Researcher: The target is the 16S rRNA (guanine(966)-N(2))-methyltransferase RsmD from Pseudomonadota: MSRLRIVGGQWRSRQLPVAQVPGLRPTPDRVRETVFNWLGQDLTGWRCLDLFAGTGAMGLEAASRGAERVDLVEYDARAFAVLQQSVRTLEATQVGVFRGDAVKFAASARQAYDLLFLDPPYHKGWLARIEPLVPRLVQPQGWVYVEAEAPIDAFADCERVRSGKVGQVCYQLMRRRTE

The starting minibinder is: MATIKLPVVIDGEPVVEFEGRASTFLEAFGEDVFIETLKSYNPDIDEEELRRIISSYSSEELDEIFAEFIEELQQ

Modeller: Every structure and binding outcome here comes from computation, with nothing measured.

Researcher: What is the predicted effect of Ala22Pro on binding?

Modeller: Neutral. Position 22, in the binder's first helix, makes no lasting target contact with either side chain. Elsewhere, binder Phe18 loses contact with target Gly96, and binder Lys5 no longer lies near the like-charged target Arg88, with no net effect. The starting design remains the incumbent.

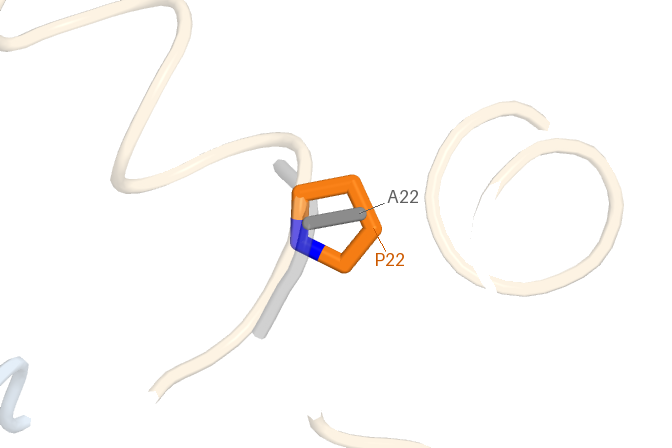
Ala22Pro has no target residue close enough to draw; close-ups show old side chains in gray, new ones in orange and target residues in blue. Each close-up shows one of several predicted models, with close polar atoms joined by dashes; the description keeps to bonds found in a majority of the models.

Researcher: Give me a call on Ile10Gln+Glu27Ala: keep, cut or indifferent?

Modeller: Keep; predicted binding improves, making this the incumbent. In the binder's first strand, Ile10 only grazes target Ser108, whereas the amide of Gln10 hydrogen-bonds to it. In the first helix, Glu27 forms salt bridges with target Arg47 and Arg69 but also sits near the negative Glu68. Ala27 gives up both attraction and repulsion while still resting against Arg69. The mutations come together, so neither can take the credit alone.

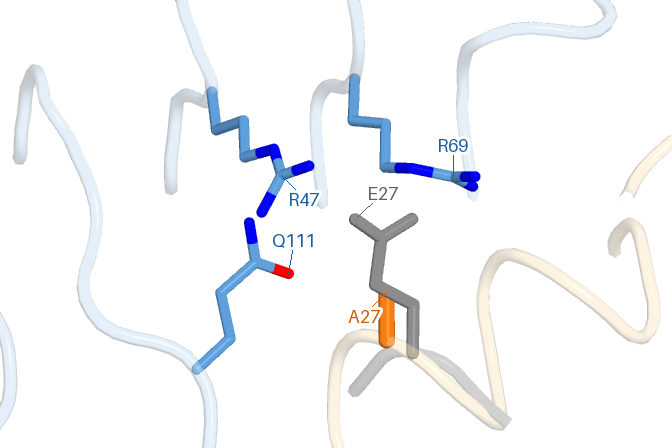
Glu27Ala is shown with target Arg47, Arg69 and Gln111.

Researcher: If Val16Asn+Glu17Asp were built, would it beat the incumbent?

Modeller: Probably not; it is predicted to fall short. Both positions lie in the binder's second strand. Val16 nestles against target Phe98, Arg99, Gly100 and Phe105, while Glu17 holds Arg99 through a backbone hydrogen bond and a salt bridge. The variant has no reliable placement on the target. A polar asparagine may suit that aromatic patch poorly, and aspartate may be too short for the salt bridge, but their effects cannot be separated.

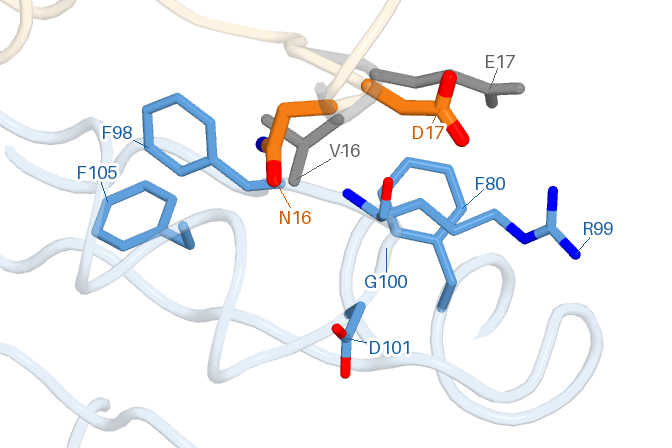
Val16Asn+Glu17Asp is laid onto the earlier design's pose, with target residues including Phe98, Arg99, Gly100 and Phe105.

Researcher: Is Phe18Arg worth synthesizing if I want tighter binding?

Modeller: No, predicted binding is far worse. Phe18, also in the binder's second strand, lies against target Gly96 and Phe98. With arginine there, no trustworthy binding arrangement emerges. Glycine's lack of a side chain leaves room for a flat ring, and I infer that a charged group is a poor substitute on this nonpolar surface.

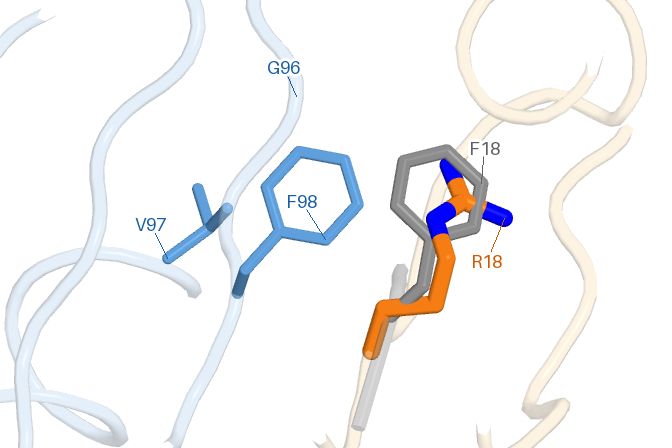
Phe18Arg is shown with target Gly96, Val97 and Phe98.

Researcher: Which way does Val15Trp+Glu17Trp move predicted binding?

Modeller: Sharply down. On that same binder strand, Val15 touches target Lys104 and Glu17 pairs with target Arg99. With both tryptophans, it becomes uncertain how the binder sits at all. Their bulky rings may crowd the strand, and the salt bridge is no longer possible, though neither mutation can be singled out.

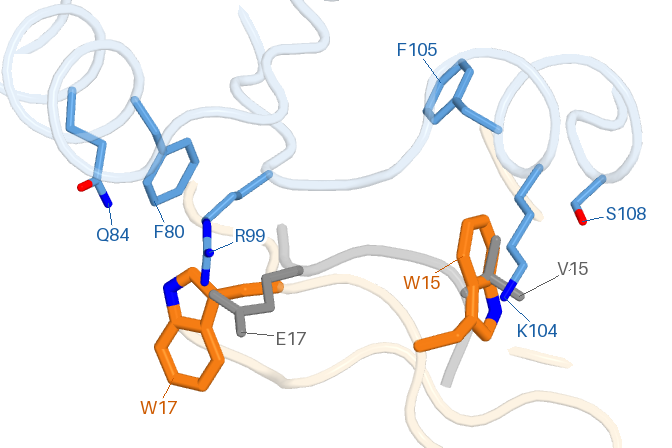
Val15Trp+Glu17Trp is shown with target residues including Phe80, Arg99, Lys104 and Phe105.

Researcher: Keep, cut or indifferent on Glu17Gln alone?

Modeller: Cut; modelled binding worsens. Binder Gln17 preserves the backbone hydrogen bond with target Arg99 but loses the salt bridge. Glutamine is nearly the same size and shape as glutamate, so this comparison suggests that the negative charge itself matters.

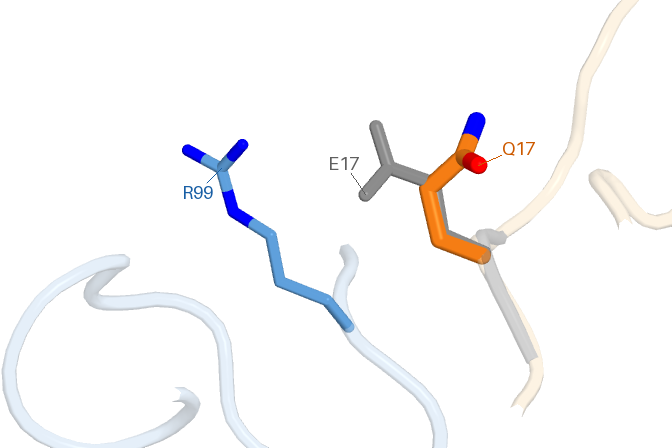
Glu17Gln is shown with target Arg99.

Researcher: Would a Thr24Arg variant outdo the incumbent?

Modeller: Probably not; it is expected to bind less well. Thr24, in the binder's first helix, only brushes target Arg69, Asp71 and Gly96. Arginine reaches far enough to lie against Arg69, which brings positive charges together. That repulsion plausibly outweighs the added contact.

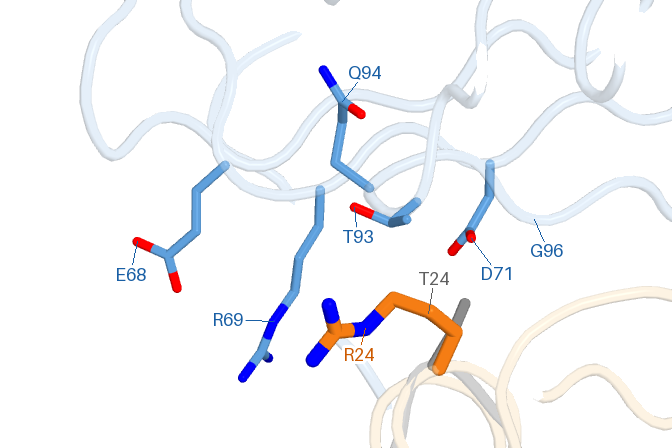
Thr24Arg is shown with target residues including Arg69, Asp71 and Gly96.

Researcher: Does Gln10Met+Ser23Phe merit synthesis for tighter binding?

Modeller: No, the prediction is weaker binding. Binder Met10 leans on target Ser108 but loses the hydrogen bond that glutamine makes. In the binder's first helix, Phe23 has only the glancing contact with target Arg69 that serine has, so its ring gains little. Either the lost bond or a poorly buried ring could be responsible.

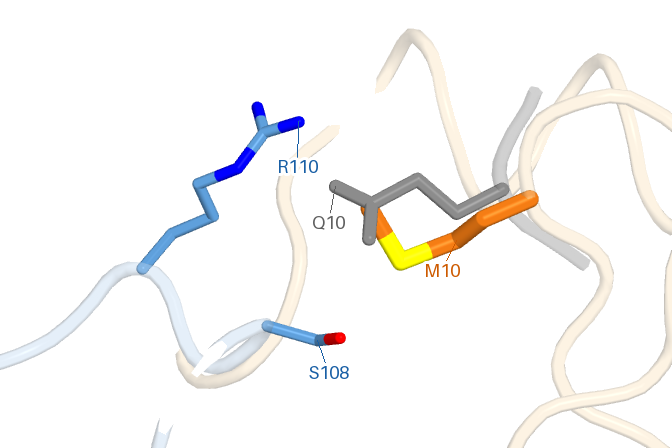
Gln10Met is shown with target Ser108 and Arg110.

Researcher: What is the predicted effect of Val16Phe?

Modeller: Strongly positive, and it becomes the incumbent. Like valine, binder Phe16 contacts target Arg99, Gly100 and Phe105, but it trades Phe98 for Lys104. The larger ring probably covers this patch more fully, meeting both an aromatic neighbour and lysine's hydrocarbon stem.

Other contacts shift too. Binder Glu17 now touches target Phe80, and binder Ser23 hydrogen-bonds to target Arg69. Binder Glu19 packs less against target Gln84, and binder Gln10 loses its bond to target Ser108, so that bond is apparently dispensable here.

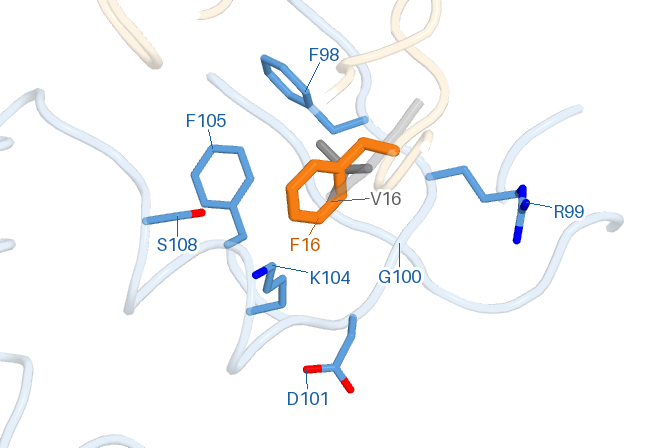
Val16Phe is shown with target residues including Phe98, Arg99, Gly100, Lys104 and Phe105.

Researcher: What is your call on Phe29Leu?

Modeller: Keep; computed binding improves, so this is the new incumbent. Phe29, in the binder's first helix, sits against target Phe98, Phe105, Ser108 and Ala109. Leucine retains all but Ala109. Binder Gln10 regains its bond to Ser108, and binder Arg21 is no longer close to the like-charged target Arg69. Against that, binder Val8 loses contact with Phe98 and binder Ser23 loses its bond to Arg69. A smaller hydrophobic side chain may fit more comfortably alongside binder Phe16, though the contacts do not settle this.

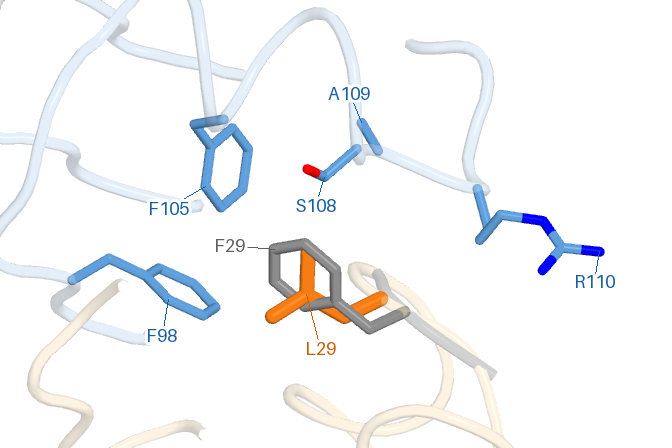
Phe29Leu is shown with target Phe98, Phe105, Ser108, Ala109 and Arg110.

Researcher: Supposing Ala27Met were made, would it bind better than the incumbent?

Modeller: Probably not; they are predicted to be even. Binder Ala27 now only skims target Arg69, Arg110 and Gln111, while the longer methionine lies against target Arg47 and Arg69. Binder Ser23 and Thr24 gain hydrogen bonds to Arg69, but binder Arg21 comes near that positive charge again. These changes may cancel, and alanine stays.

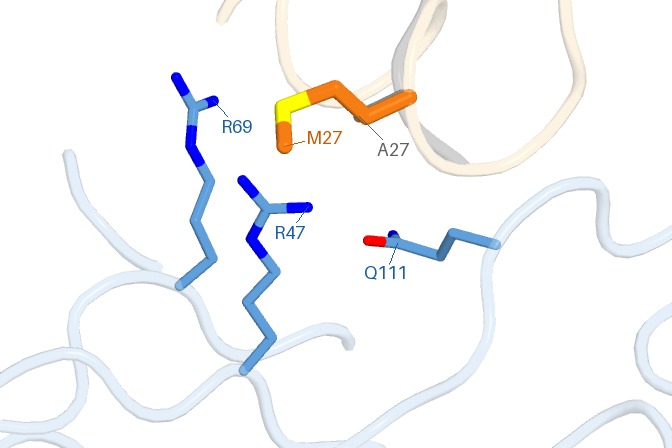
Ala27Met is shown with target Arg47, Arg69 and Gln111.

Researcher: Is Gly30Glu worth making for higher affinity?

Modeller: No, predicted affinity falls. This binder loop position makes only marginal contact with target Arg110 either way, and no salt bridge appears. The contacts do not explain the loss; perhaps the loop needs a backbone shape that glycine adopts more easily.

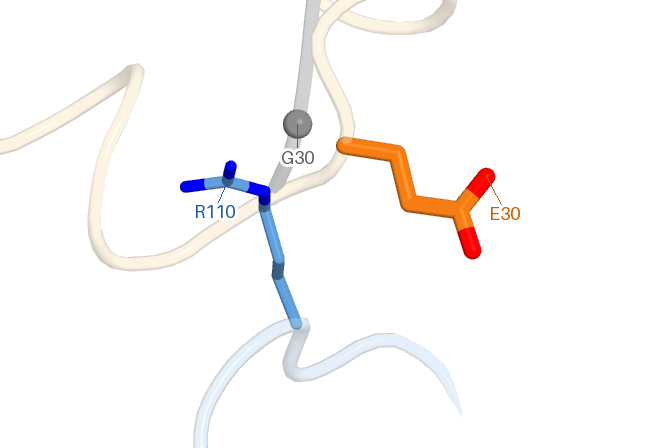
Gly30Glu is shown with target Arg110.

Researcher: How does Phe18Ala affect modelled binding?

Modeller: Negatively. Binder Ala18 still touches target Phe98 but no longer covers Gly96. Binder Ser23 and Thr24 gain hydrogen bonds to target Arg69, while binder Arg21 approaches its like charge. Since both alanine and arginine fall short at position 18, I infer that the site favors a broad nonpolar side chain.

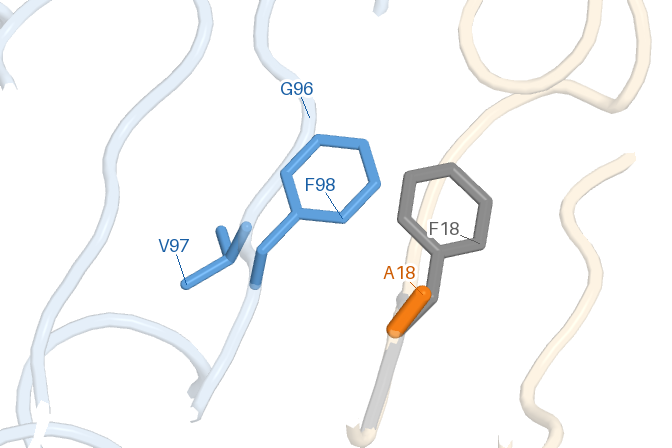
Phe18Ala is shown with target Gly96, Val97 and Phe98.

Researcher: Should I keep or cut Ala28Thr, or be indifferent?

Modeller: Indifferent; predicted binding is flat. Ala28, in the binder's first helix, touches target Phe98 and makes a backbone hydrogen bond with target Arg110. Threonine preserves both, adds a hydrogen bond to target Asp71 and reaches target Phe105. Binder Phe16 picks up target Ser108, but binder Leu29 loses Phe105. Packing seems mostly redistributed, and the new bond may simply replace one with water. Alanine stays.

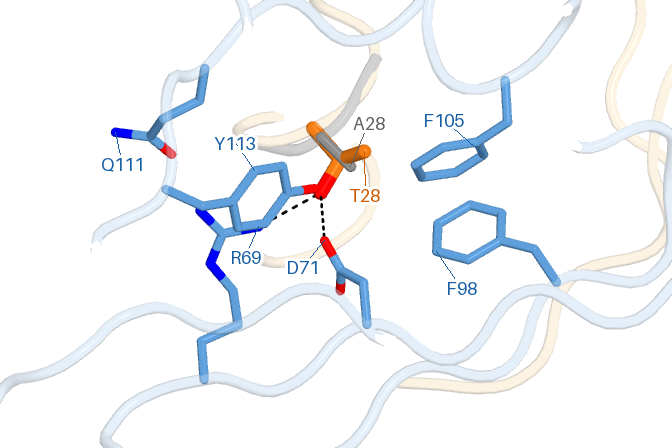
Ala28Thr is shown with target residues including Asp71, Phe98 and Phe105.

Researcher: Would Glu48Asp, once built, beat the incumbent?

Modeller: Probably not; the predictions put them level. Position 48, in the binder's third helix, has no persistent target contact before or after. Shortening the side chain while keeping its charge gives the interface little to respond to, and the incumbent stands.

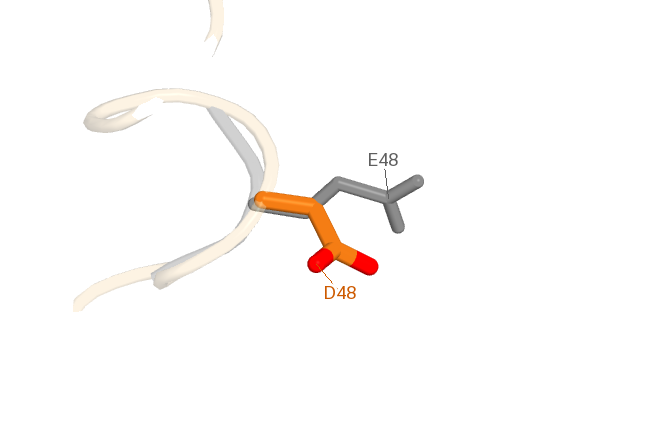
Glu48Asp is shown with no target residue near enough to draw.

Researcher: Which design comes out best overall?

Modeller: The one carrying Ile10Gln+Val16Phe+Glu27Ala+Phe29Leu, with a confidently modelled interface and predicted binding far better than at the start. Its sequence is: MATIKLPVVQDGEPVFEFEGRASTFLAALGEDVFIETLKSYNPDIDEEELRRIISSYSSEELDEIFAEFIEELQQ

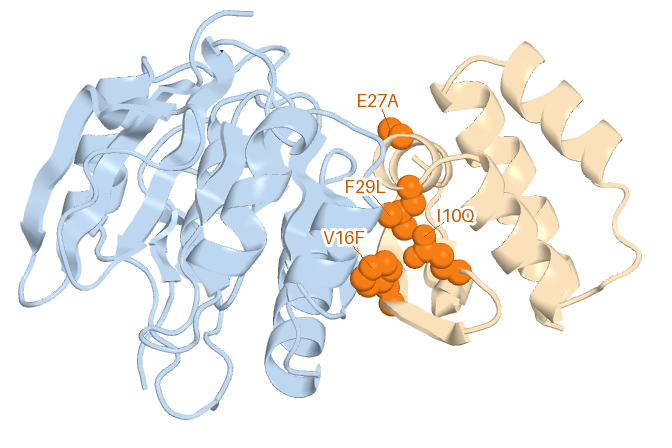
The final complex has the target in pale blue, the binder in pale orange and the side chains that differ from the start as orange spheres.

Researcher: What does this target want from a binder?

Modeller: The predictions favor a strand paired with the target's own, with the backbones of binder Glu17 and Glu19 bonding to target Arg99 and Val97. That strand does best with phenylalanine at 16 against target Lys104 and Phe105, glutamate at 17 for Arg99, and phenylalanine at 18 over Gly96 and Phe98. Binder Glu19 also engages target Gln84 and Arg88, though no variant tests it.

On the binder's first helix, they favor leucine over phenylalanine at 29, against target Phe98 and Phe105, while alanine suffices at 27 and 28. Binder Gln10 offers target Ser108 a hydrogen bond, although its separate value is unresolved.

They argue against removing the charge at binder position 17, replacing the ring at 18 with alanine or arginine, putting tryptophans at both 15 and 17, placing arginine at 24 beside target Arg69, or exchanging binder Gly30 for glutamate. Extra contacts around Arg69 do not by themselves bring a predicted gain.